# Substitutions in a nanobody designed against an archaeal RelE/StbE toxin

The target is an archaeal addiction module toxin of the RelE/StbE family.

Target sequence: MSFDIVLTAESEKFIKKCDKQIRNRIIKSLRKLEKEPESGKPLTSILTGLWSLRIGGYRAIYQIKNSELIVVVIKIGHRKNVY

Starting nanobody, numbered sequentially along the chain: QVQLQESGGGLVMTGGSLRLSCAVSGRTDSVHTMAWFRQAPGKEREFVSGMNWSLGLTYSADSVKDRFTISRDKTKNTVYLQMNSLKPEDTAVYYCAARTRPGLFPSQRPGRYDYWGQGTQVTVSS

Predicted complex (target, then binder):
């Protein structure tokens, strides 16, 4: 059973602005979440309930909606700036 | 809203080719994903091929991925399904579908799609 990967406007805008090589890397990494949504790192403290996927020097913050079989990619950015 | 109209179906011999067209009209700027589904008699509607409109990402079902190609013409707001090496098991009504939600990859679930065409019959004979 696979999850649907849904983008926020912010995350879609980020992907569109990346150069081709970085965009392809991000897309490839996000595809893994279709089958393995829990392959990222669960976040703690004030970000509890969210997940993080490391993509080289980038990080995607996402939420898993199990009942809808959806992963919402909330934000993508450089690891130091994405929080 | 969004209207979809398929064309290009018909009768073709095994091994032949067809190109289906799906004309998209109305609020075309709201469409994020286009897909083709098909339904044979007595079977559930199944995913054939899809395209993320925004990023141009495509995906096809394993059963057709080396024979069918989805493409688009931005100037005509038209999506195509090029169907080569057709087999009798490809016989079905083919539907074009549109999704307004920004899915990164084309969903294989019919319930994710908001708008549907009326369908076009494809019949492959031996």
């Amino acid at each position: 059973m696979s999850f649907d990967i849904v983008l926020t406007a912010e995350s879609e805008k980020f992907i569109k602005k990346c150069d081709k090589q970085i965009r392809n890397r991000i897309i490839k990494s996000l595809r893994k979440l279709e089958k393995e949504p829990e392959s990222g790192k669960p976040l703690t403290s004030i970000l509890t309930g969210l997940w993080s996927l490391r993509i080289g020097g980038y990080r995607a913050i996402y939420q898993i909606k199990n009942s809808e079989l959806i992963v919402v990619v909330i934000k993508i950015g450089h690891r130091k700036n994405v929080y | 809203q969004v209207q979809l109209q398929e064309s290009g179906g018909g009768l073709v011999m095994t091994g032949g080719s067809l190109r289906l067209s799906c004309a998209v009209s109305g609020r075309t700027d709201s469409v994020h994903t286009m897909a083709w589904f098909r339904q044979a008699p007595g079977k559930e509607r199944e995913f054939v091929s899809g395209m993320n409109w925004s990023l141009g990402l495509t995906y096809s079902a394993d059963s057709v991925k080396d024979r069918f190609t989805i493409s688009r013409d931005k100037t005509k707001n038209t999506v195509y399904l090029q169907m080569n090496s057709l087999k009798p098991e490809d016989t079905a009504v083919y539907y074009c579908a549109a999704r307004t939600r920004p899915g990164l990859f084309p969903s294989q679930r019919p319930g994710r799609y908001d708008y549907w065409g009326q369908g076009t019959q494809v019949t492959v004979s031996s």

All structures, and every gain, loss or lack of change in binding, are estimated by computation rather than measured.

Step 1. The first substitution is S to G at position 54 in CDR2, where the serine hydrogen-bonds to target E12. With this change, the binder is predicted to bind about as strongly as the starting design, which remains the template. G54 only grazes target E12 and K16, suggesting that the serine's hydrogen bond is dispensable.

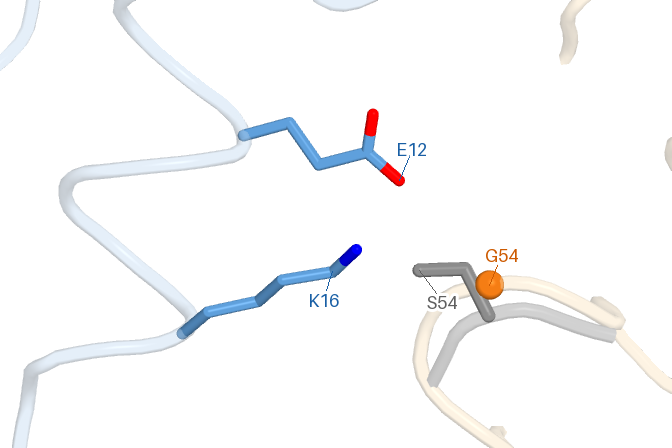
S to G at position 54 beside target E12 and K16, with the old side chain gray, the new one orange and target residues blue. Only one of the repeated predictions is pictured each time, with dashes for its possible hydrogen bonds; the text counts only contacts that most of the models share.

Step 2. Two CDR3 substitutions are combined: L to I at position 104 and R to W at position 112. L104 forms a backbone hydrogen bond with target I5 and rests against I5, L7 and L30, while R112 forms a salt bridge with target D4 and hydrogen-bonds to the backbone of E68 and L69. This variant is predicted to bind less strongly and is set aside. I104 keeps the backbone bond but trades L30 for I27, and W112 contacts D4 without a charge to pair with it. Either change could be responsible.

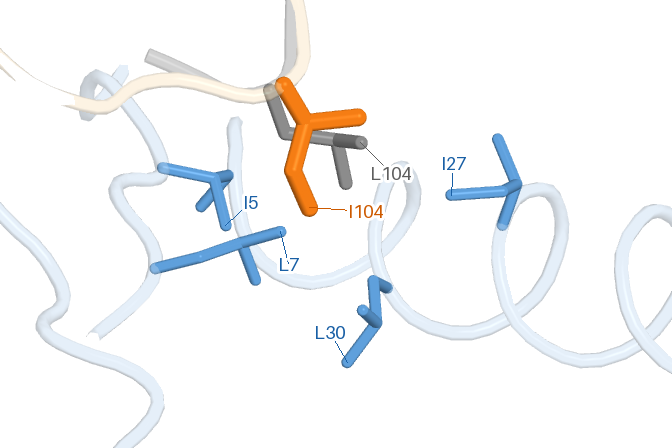
L to I at position 104, with target I5, L7, I27 and L30.

Step 3. The substitution is P to W at position 102 in CDR3. The proline lies against target V6 and shares a backbone hydrogen bond with L7. Judged against the template, the variant's predicted hold is looser. W102 touches V6 and L7, but the backbone bond disappears, as do the bonds from binder R112 to target E68 and L69. The broad, rigid ring may unsettle the loop along this target strand.

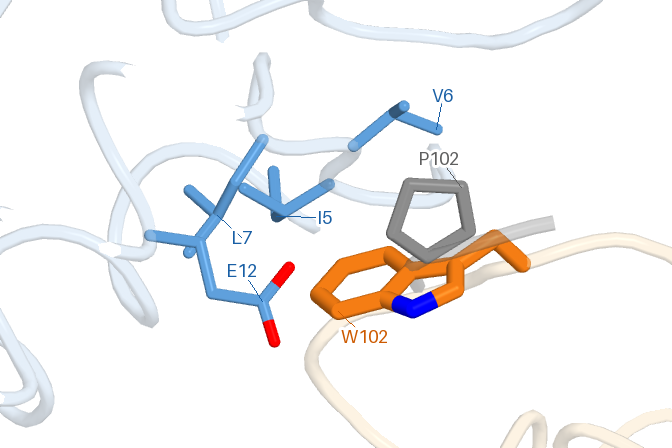
P to W at position 102, with target I5, V6, L7 and E12.

Step 4. The substitution R to N at position 112 removes the arginine that engages target D4, E68 and L69. It is expected to make the binder neither tighter nor looser, and the template stands. N112 has no lasting contact, but binder R101 now forms a salt bridge with D4 and touches target I70, which may compensate.

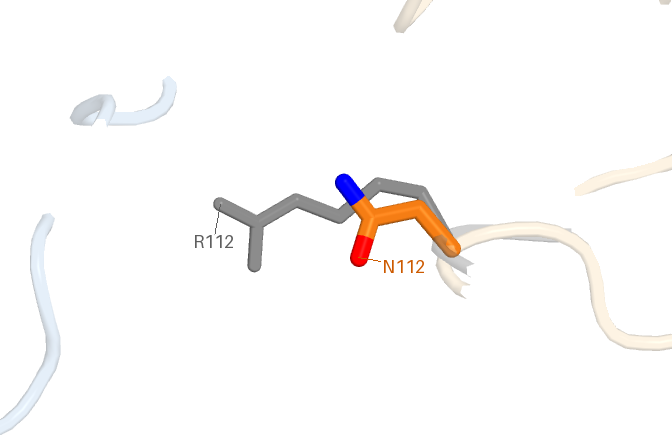
R to N at position 112, with the old binder laid onto the new pose and no target residue close enough to draw.

Step 5. The substitution is L to F at position 55 in CDR2, where the leucine contacts target I15 and K16. So edited, the binder is expected to bind more strongly, and it becomes the template. F55 keeps those partners and also reaches target L7, E12 and R23. The larger ring probably covers more of a surface formed by nonpolar residues and the carbon stems of charged ones.

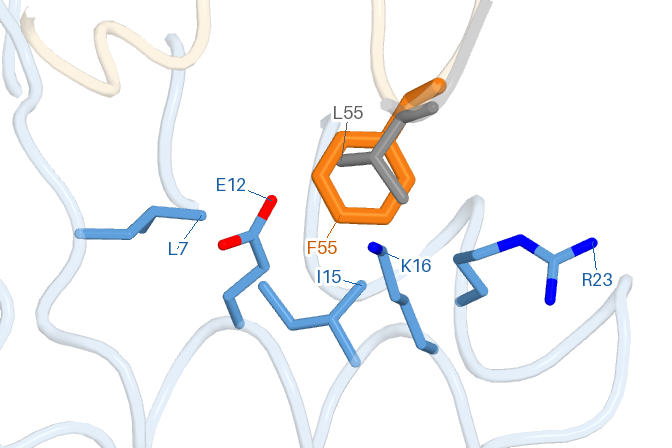
L to F at position 55, with target L7, E12, I15, K16 and R23.

Step 6. The substitution is R to L at position 101 in CDR3. The arginine leans on target V6 and lies near the like charge of target K65. The variant is predicted to bind about as strongly as the template and is not adopted. L101 preserves the V6 contact, which suggests that a hydrocarbon surface suffices here. Removing the nearby like charge brings no evident benefit.

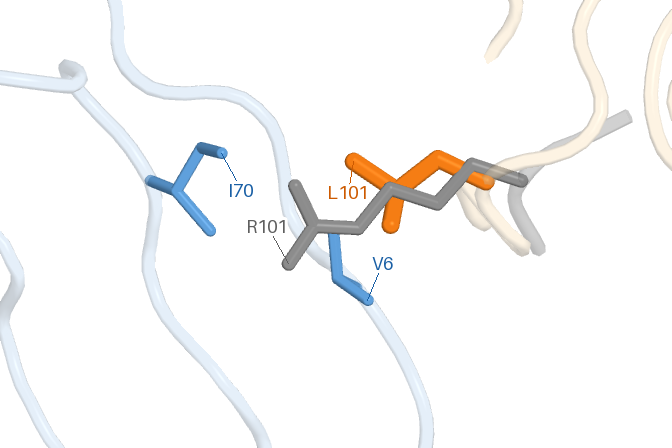
R to L at position 101, with target V6 and I70.

Step 7. The substitution is S to H at position 107 in CDR3, where the serine only brushes target D4. Compared with the template, the modelled hold is firmer, and H107 is carried forward. The histidine itself makes only glancing contact with target R31 and E34. Binder Q108 settles against D4, while binder R109 loses target S2 and L69, and binder R112 loses I70. These contacts do not clearly explain the gain.

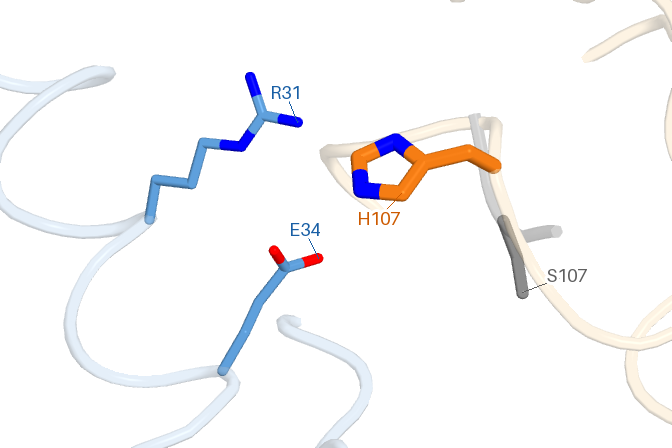
S to H at position 107 near target R31 and E34, with the old binder laid onto the new pose.

Step 8. The substitution is M to V at position 34 in CDR1, a residue with no stable target contact. It leaves the computed binding neither tighter nor looser, and the template is unchanged. V34 also stays clear of the target, consistent with the neutral result.

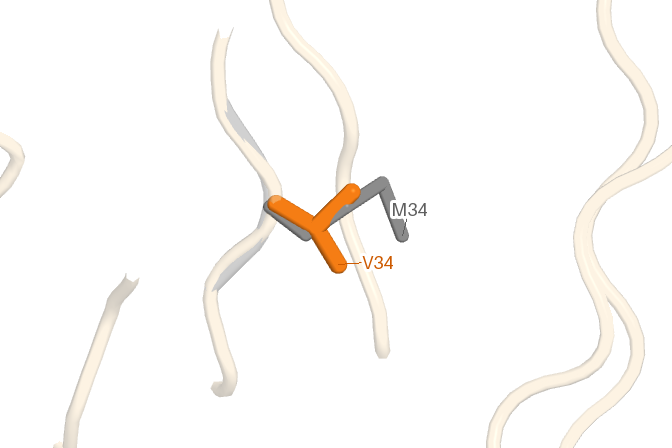
M to V at position 34, with no target residue close enough to draw.

Step 9. The substitutions are L to I at position 57 in CDR2 and P to R at position 102. L57 touches target I27, and P102 contacts target V6 and the L7 backbone. With both changes, the binder is predicted to bind more strongly, and both enter the template. I57 still meets I27, now joined by binder F55. R102 keeps the backbone bond, extends along target L7, A9 and E12, and forms a salt bridge with E12. That charge pair is a plausible source of the gain, although this step cannot separate the two substitutions.

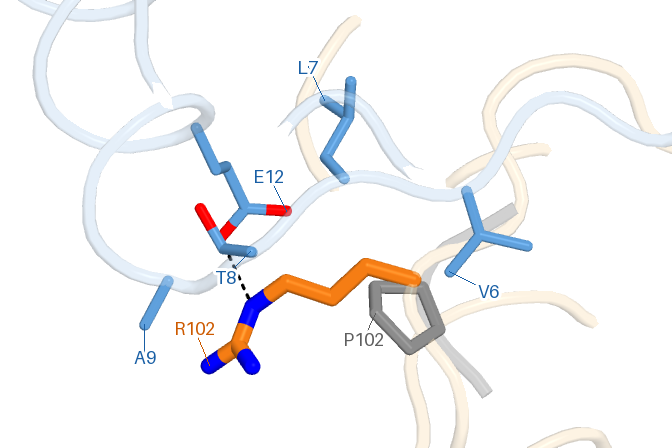
P to R at position 102, with target V6, L7, T8, A9 and E12.

Step 10. The substitution is R to Y at position 99 in CDR3, where the arginine forms a salt bridge with target D4. The variant is expected to bind less strongly and is dropped. Y99 merely skims target V6, and binder Q108 and R112 no longer press against D4. Loss of the positive charge facing this aspartate is the likely cause.

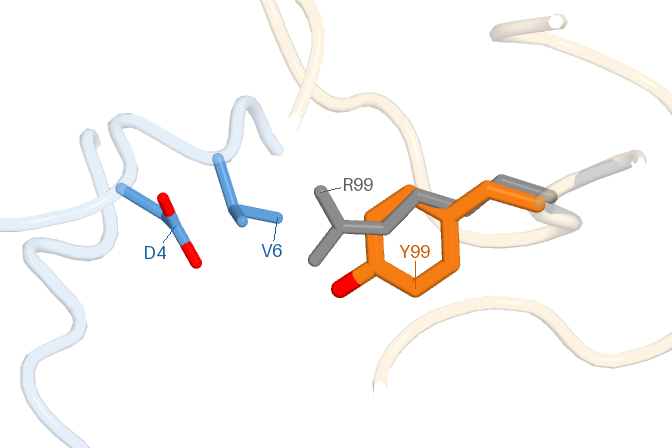
R to Y at position 99, with target D4 and V6.

Step 11. The substitution is F to W at position 105 in CDR3. The phenylalanine sits among target I5, I27, R31 and E34. Relative to the template, the computed hold is looser. W105 retains I27 and R31 but loses I5 and E34, so the larger ring may not fit as well between the target's strand and helix.

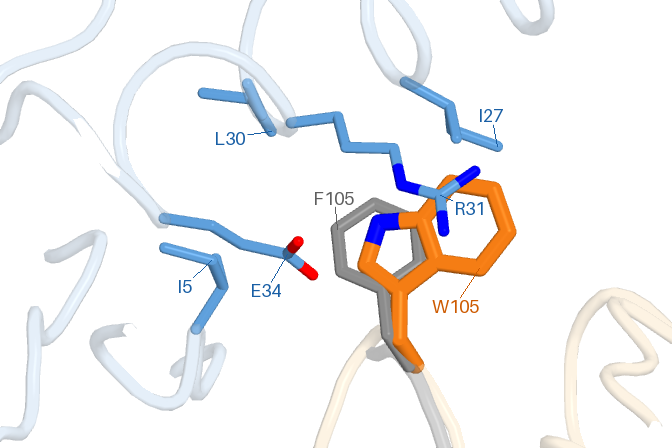
F to W at position 105, with target I5, I27, L30, R31 and E34.

Step 12. The substitutions are G to L at position 103 in CDR3 and R to Y at position 112. G103 lightly touches target D4, I5 and V6, while R112 pairs with D4 and contacts target E68, L69 and I70. Together they are predicted to make a far looser binder. L103 presses on D4, Y112 scarcely reaches it, and binder R99 also loses its salt bridge. The new leucine may crowd D4 and displace its remaining charged partner, but neither substitution is tested alone.

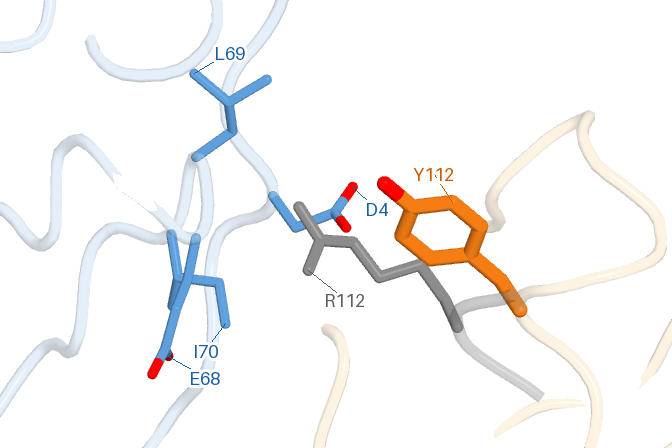
R to Y at position 112, with target D4, E68, L69 and I70.

Step 13. The substitutions are S to T at position 54 and R to T at position 102. Both original residues engage target E12, the serine by a hydrogen bond and the arginine by a salt bridge. Edited this way, the binder is expected to bind less strongly. T54 only grazes E12 and K16, and T102 keeps just the backbone bond to target L7. Leaving E12 without these partners probably accounts for the decline, though the share of each change is unknown.

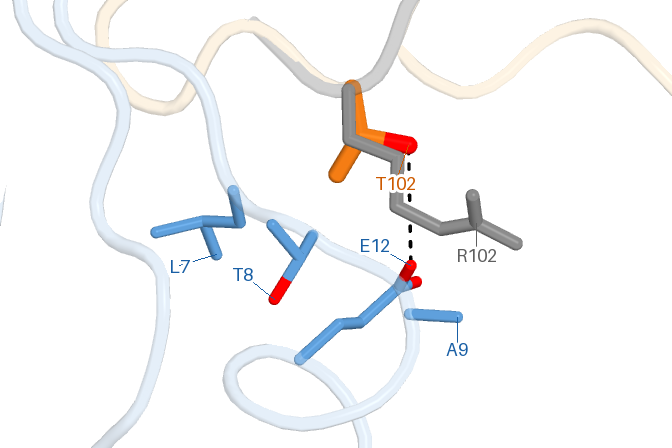
R to T at position 102, with target L7, T8, A9 and E12.

Step 14. The substitution is S to A at position 54, removing the hydroxyl that bonds to target E12. The variant is predicted to bind about as strongly, and the template keeps its serine. A54 still rests against E12. As in step 1, the hydrogen bond appears to contribute little.

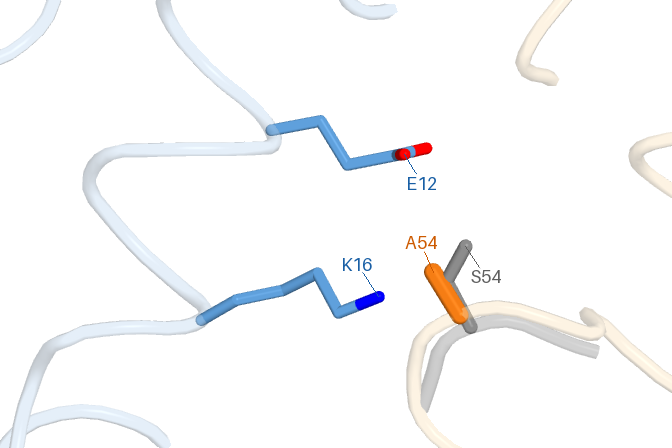
S to A at position 54, with target E12 and K16.

Step 15. The substitution is F to Q at position 105, replacing the ring that lies among target I5, I27, R31 and E34. Against the template, the predicted hold is looser. Q105 touches and hydrogen-bonds to R31 but gives up the other partners, and binder L104 loses target L30. A polar bond apparently cannot replace close nonpolar contact here. With step 11, this suggests that both size and nonpolar character matter.

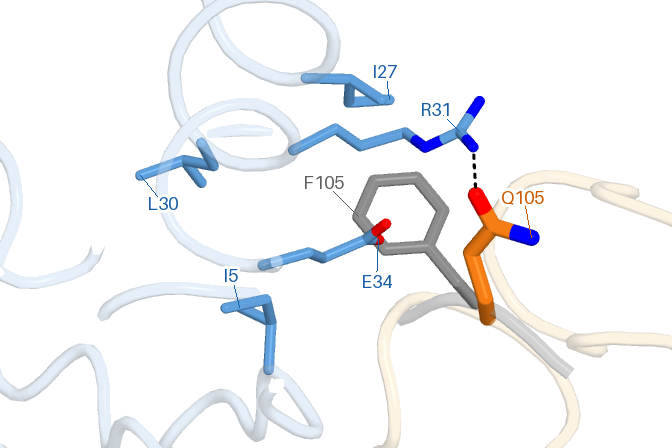
F to Q at position 105, with target I5, I27, L30, R31 and E34.

Step 16. The substitution is F to E at position 55, where the ring spans target L7, E12, I15, K16, R23 and I27. It is expected to make the binder far looser than the template. E55 forms a salt bridge with R23 but loses the ring's broad contact. Exposing this largely nonpolar patch, and bringing a negative charge toward target E12, probably costs much more than the bridge returns.

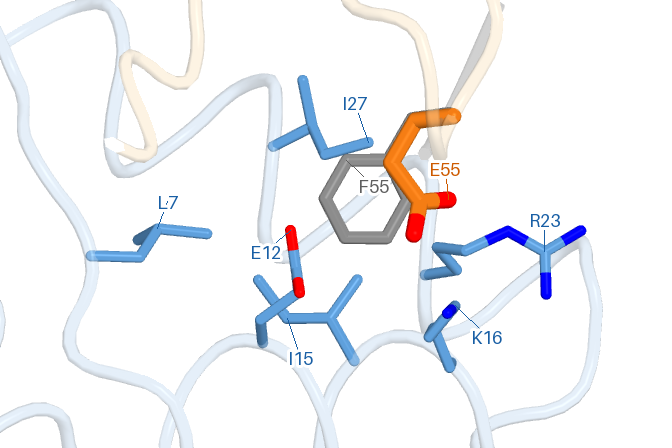
F to E at position 55, with target L7, E12, I15, K16, R23 and I27.

Step 17. The substitution is R to L at position 99, the site of a salt bridge with target D4. With this change, the binder is predicted to bind less strongly. L99 finds no lasting partner. Since tyrosine fares similarly, the position appears to need a charge that reaches D4.

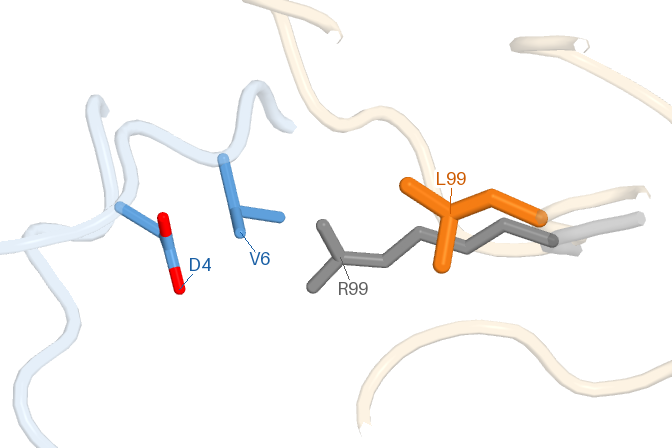
R to L at position 99, with target D4 and V6.

Step 18. The substitution is R to L at position 102, where the arginine runs along target L7, A9 and E12 and pairs with the glutamate. The variant is expected to bind less strongly. L102 keeps the backbone bond and still touches L7 and E12, but loses A9 and the salt bridge. This single change supports a role for the arginine's charge and reach in steps 9 and 13.

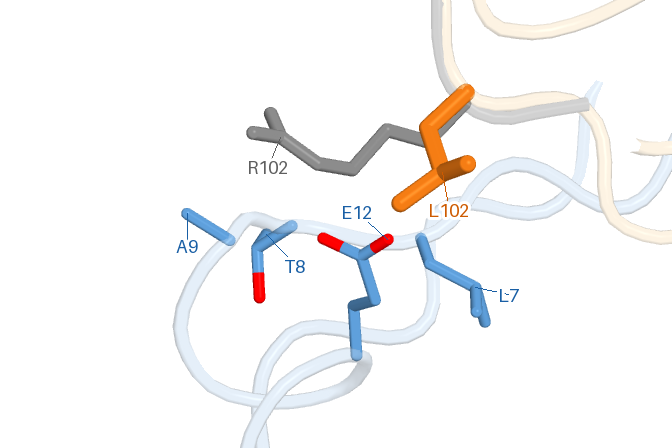
R to L at position 102, with target L7, T8, A9 and E12.

Step 19. The substitutions are S to A at position 54 and R to L at position 99, whose original residues bond to target E12 and D4 respectively. Judged against the template, the modelled hold is looser. A54 stays against E12, while L99 makes no stable contact. Steps 14 and 17 test these changes separately and point to position 99 as the cause.

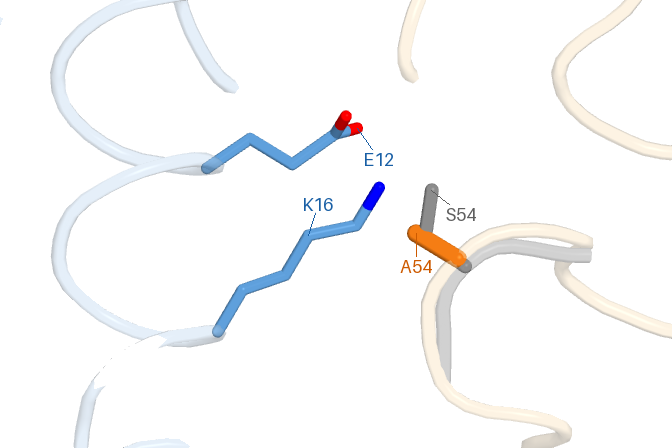
S to A at position 54, with target E12 and K16.

The best design is the template from step 9, carrying L to F at position 55, L to I at position 57, P to R at position 102 and S to H at position 107. It is predicted to bind far more strongly than the starting nanobody, with a confidently modelled interface.

Final sequence: QVQLQESGGGLVMTGGSLRLSCAVSGRTDSVHTMAWFRQAPGKEREFVSGMNWSFGITYSADSVKDRFTISRDKTKNTVYLQMNSLKPEDTAVYYCAARTRRGLFPHQRPGRYDYWGQGTQVTVSS

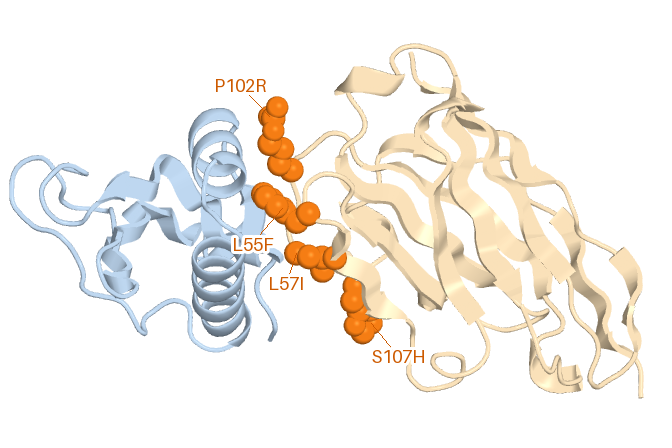
The final complex, with the target pale blue, the binder pale orange and side chains that differ from the start as orange spheres.

The predictions favor a binder whose CDR3 follows the target strand, with backbone hydrogen bonds from positions 102 and 104 to target L7 and I5. They favor phenylalanine at position 55, over the patch around target L7, I15 and I27, and at position 105, between target I5 and the helix bearing I27 and R31. Aliphatic residues at 57 and 104 complete this nonpolar contact. Arginine is preferred at position 99 for target D4 and at position 102 for target E12. Histidine is favored over serine at 107, for reasons that remain unclear.

Position 54 tolerates glycine or alanine, 101 leucine and 34 valine. Position 112 tolerates asparagine in the starting design, where binder R101 takes over the pairing with D4. The predictions disfavor glutamate at 55, glutamine at 105, tryptophan at 102 or 105, and uncharged replacements for R99 or R102. Aromatic residues at 112 are also disfavored in combination with isoleucine at 104 or leucine at 103, though their separate effects are unresolved.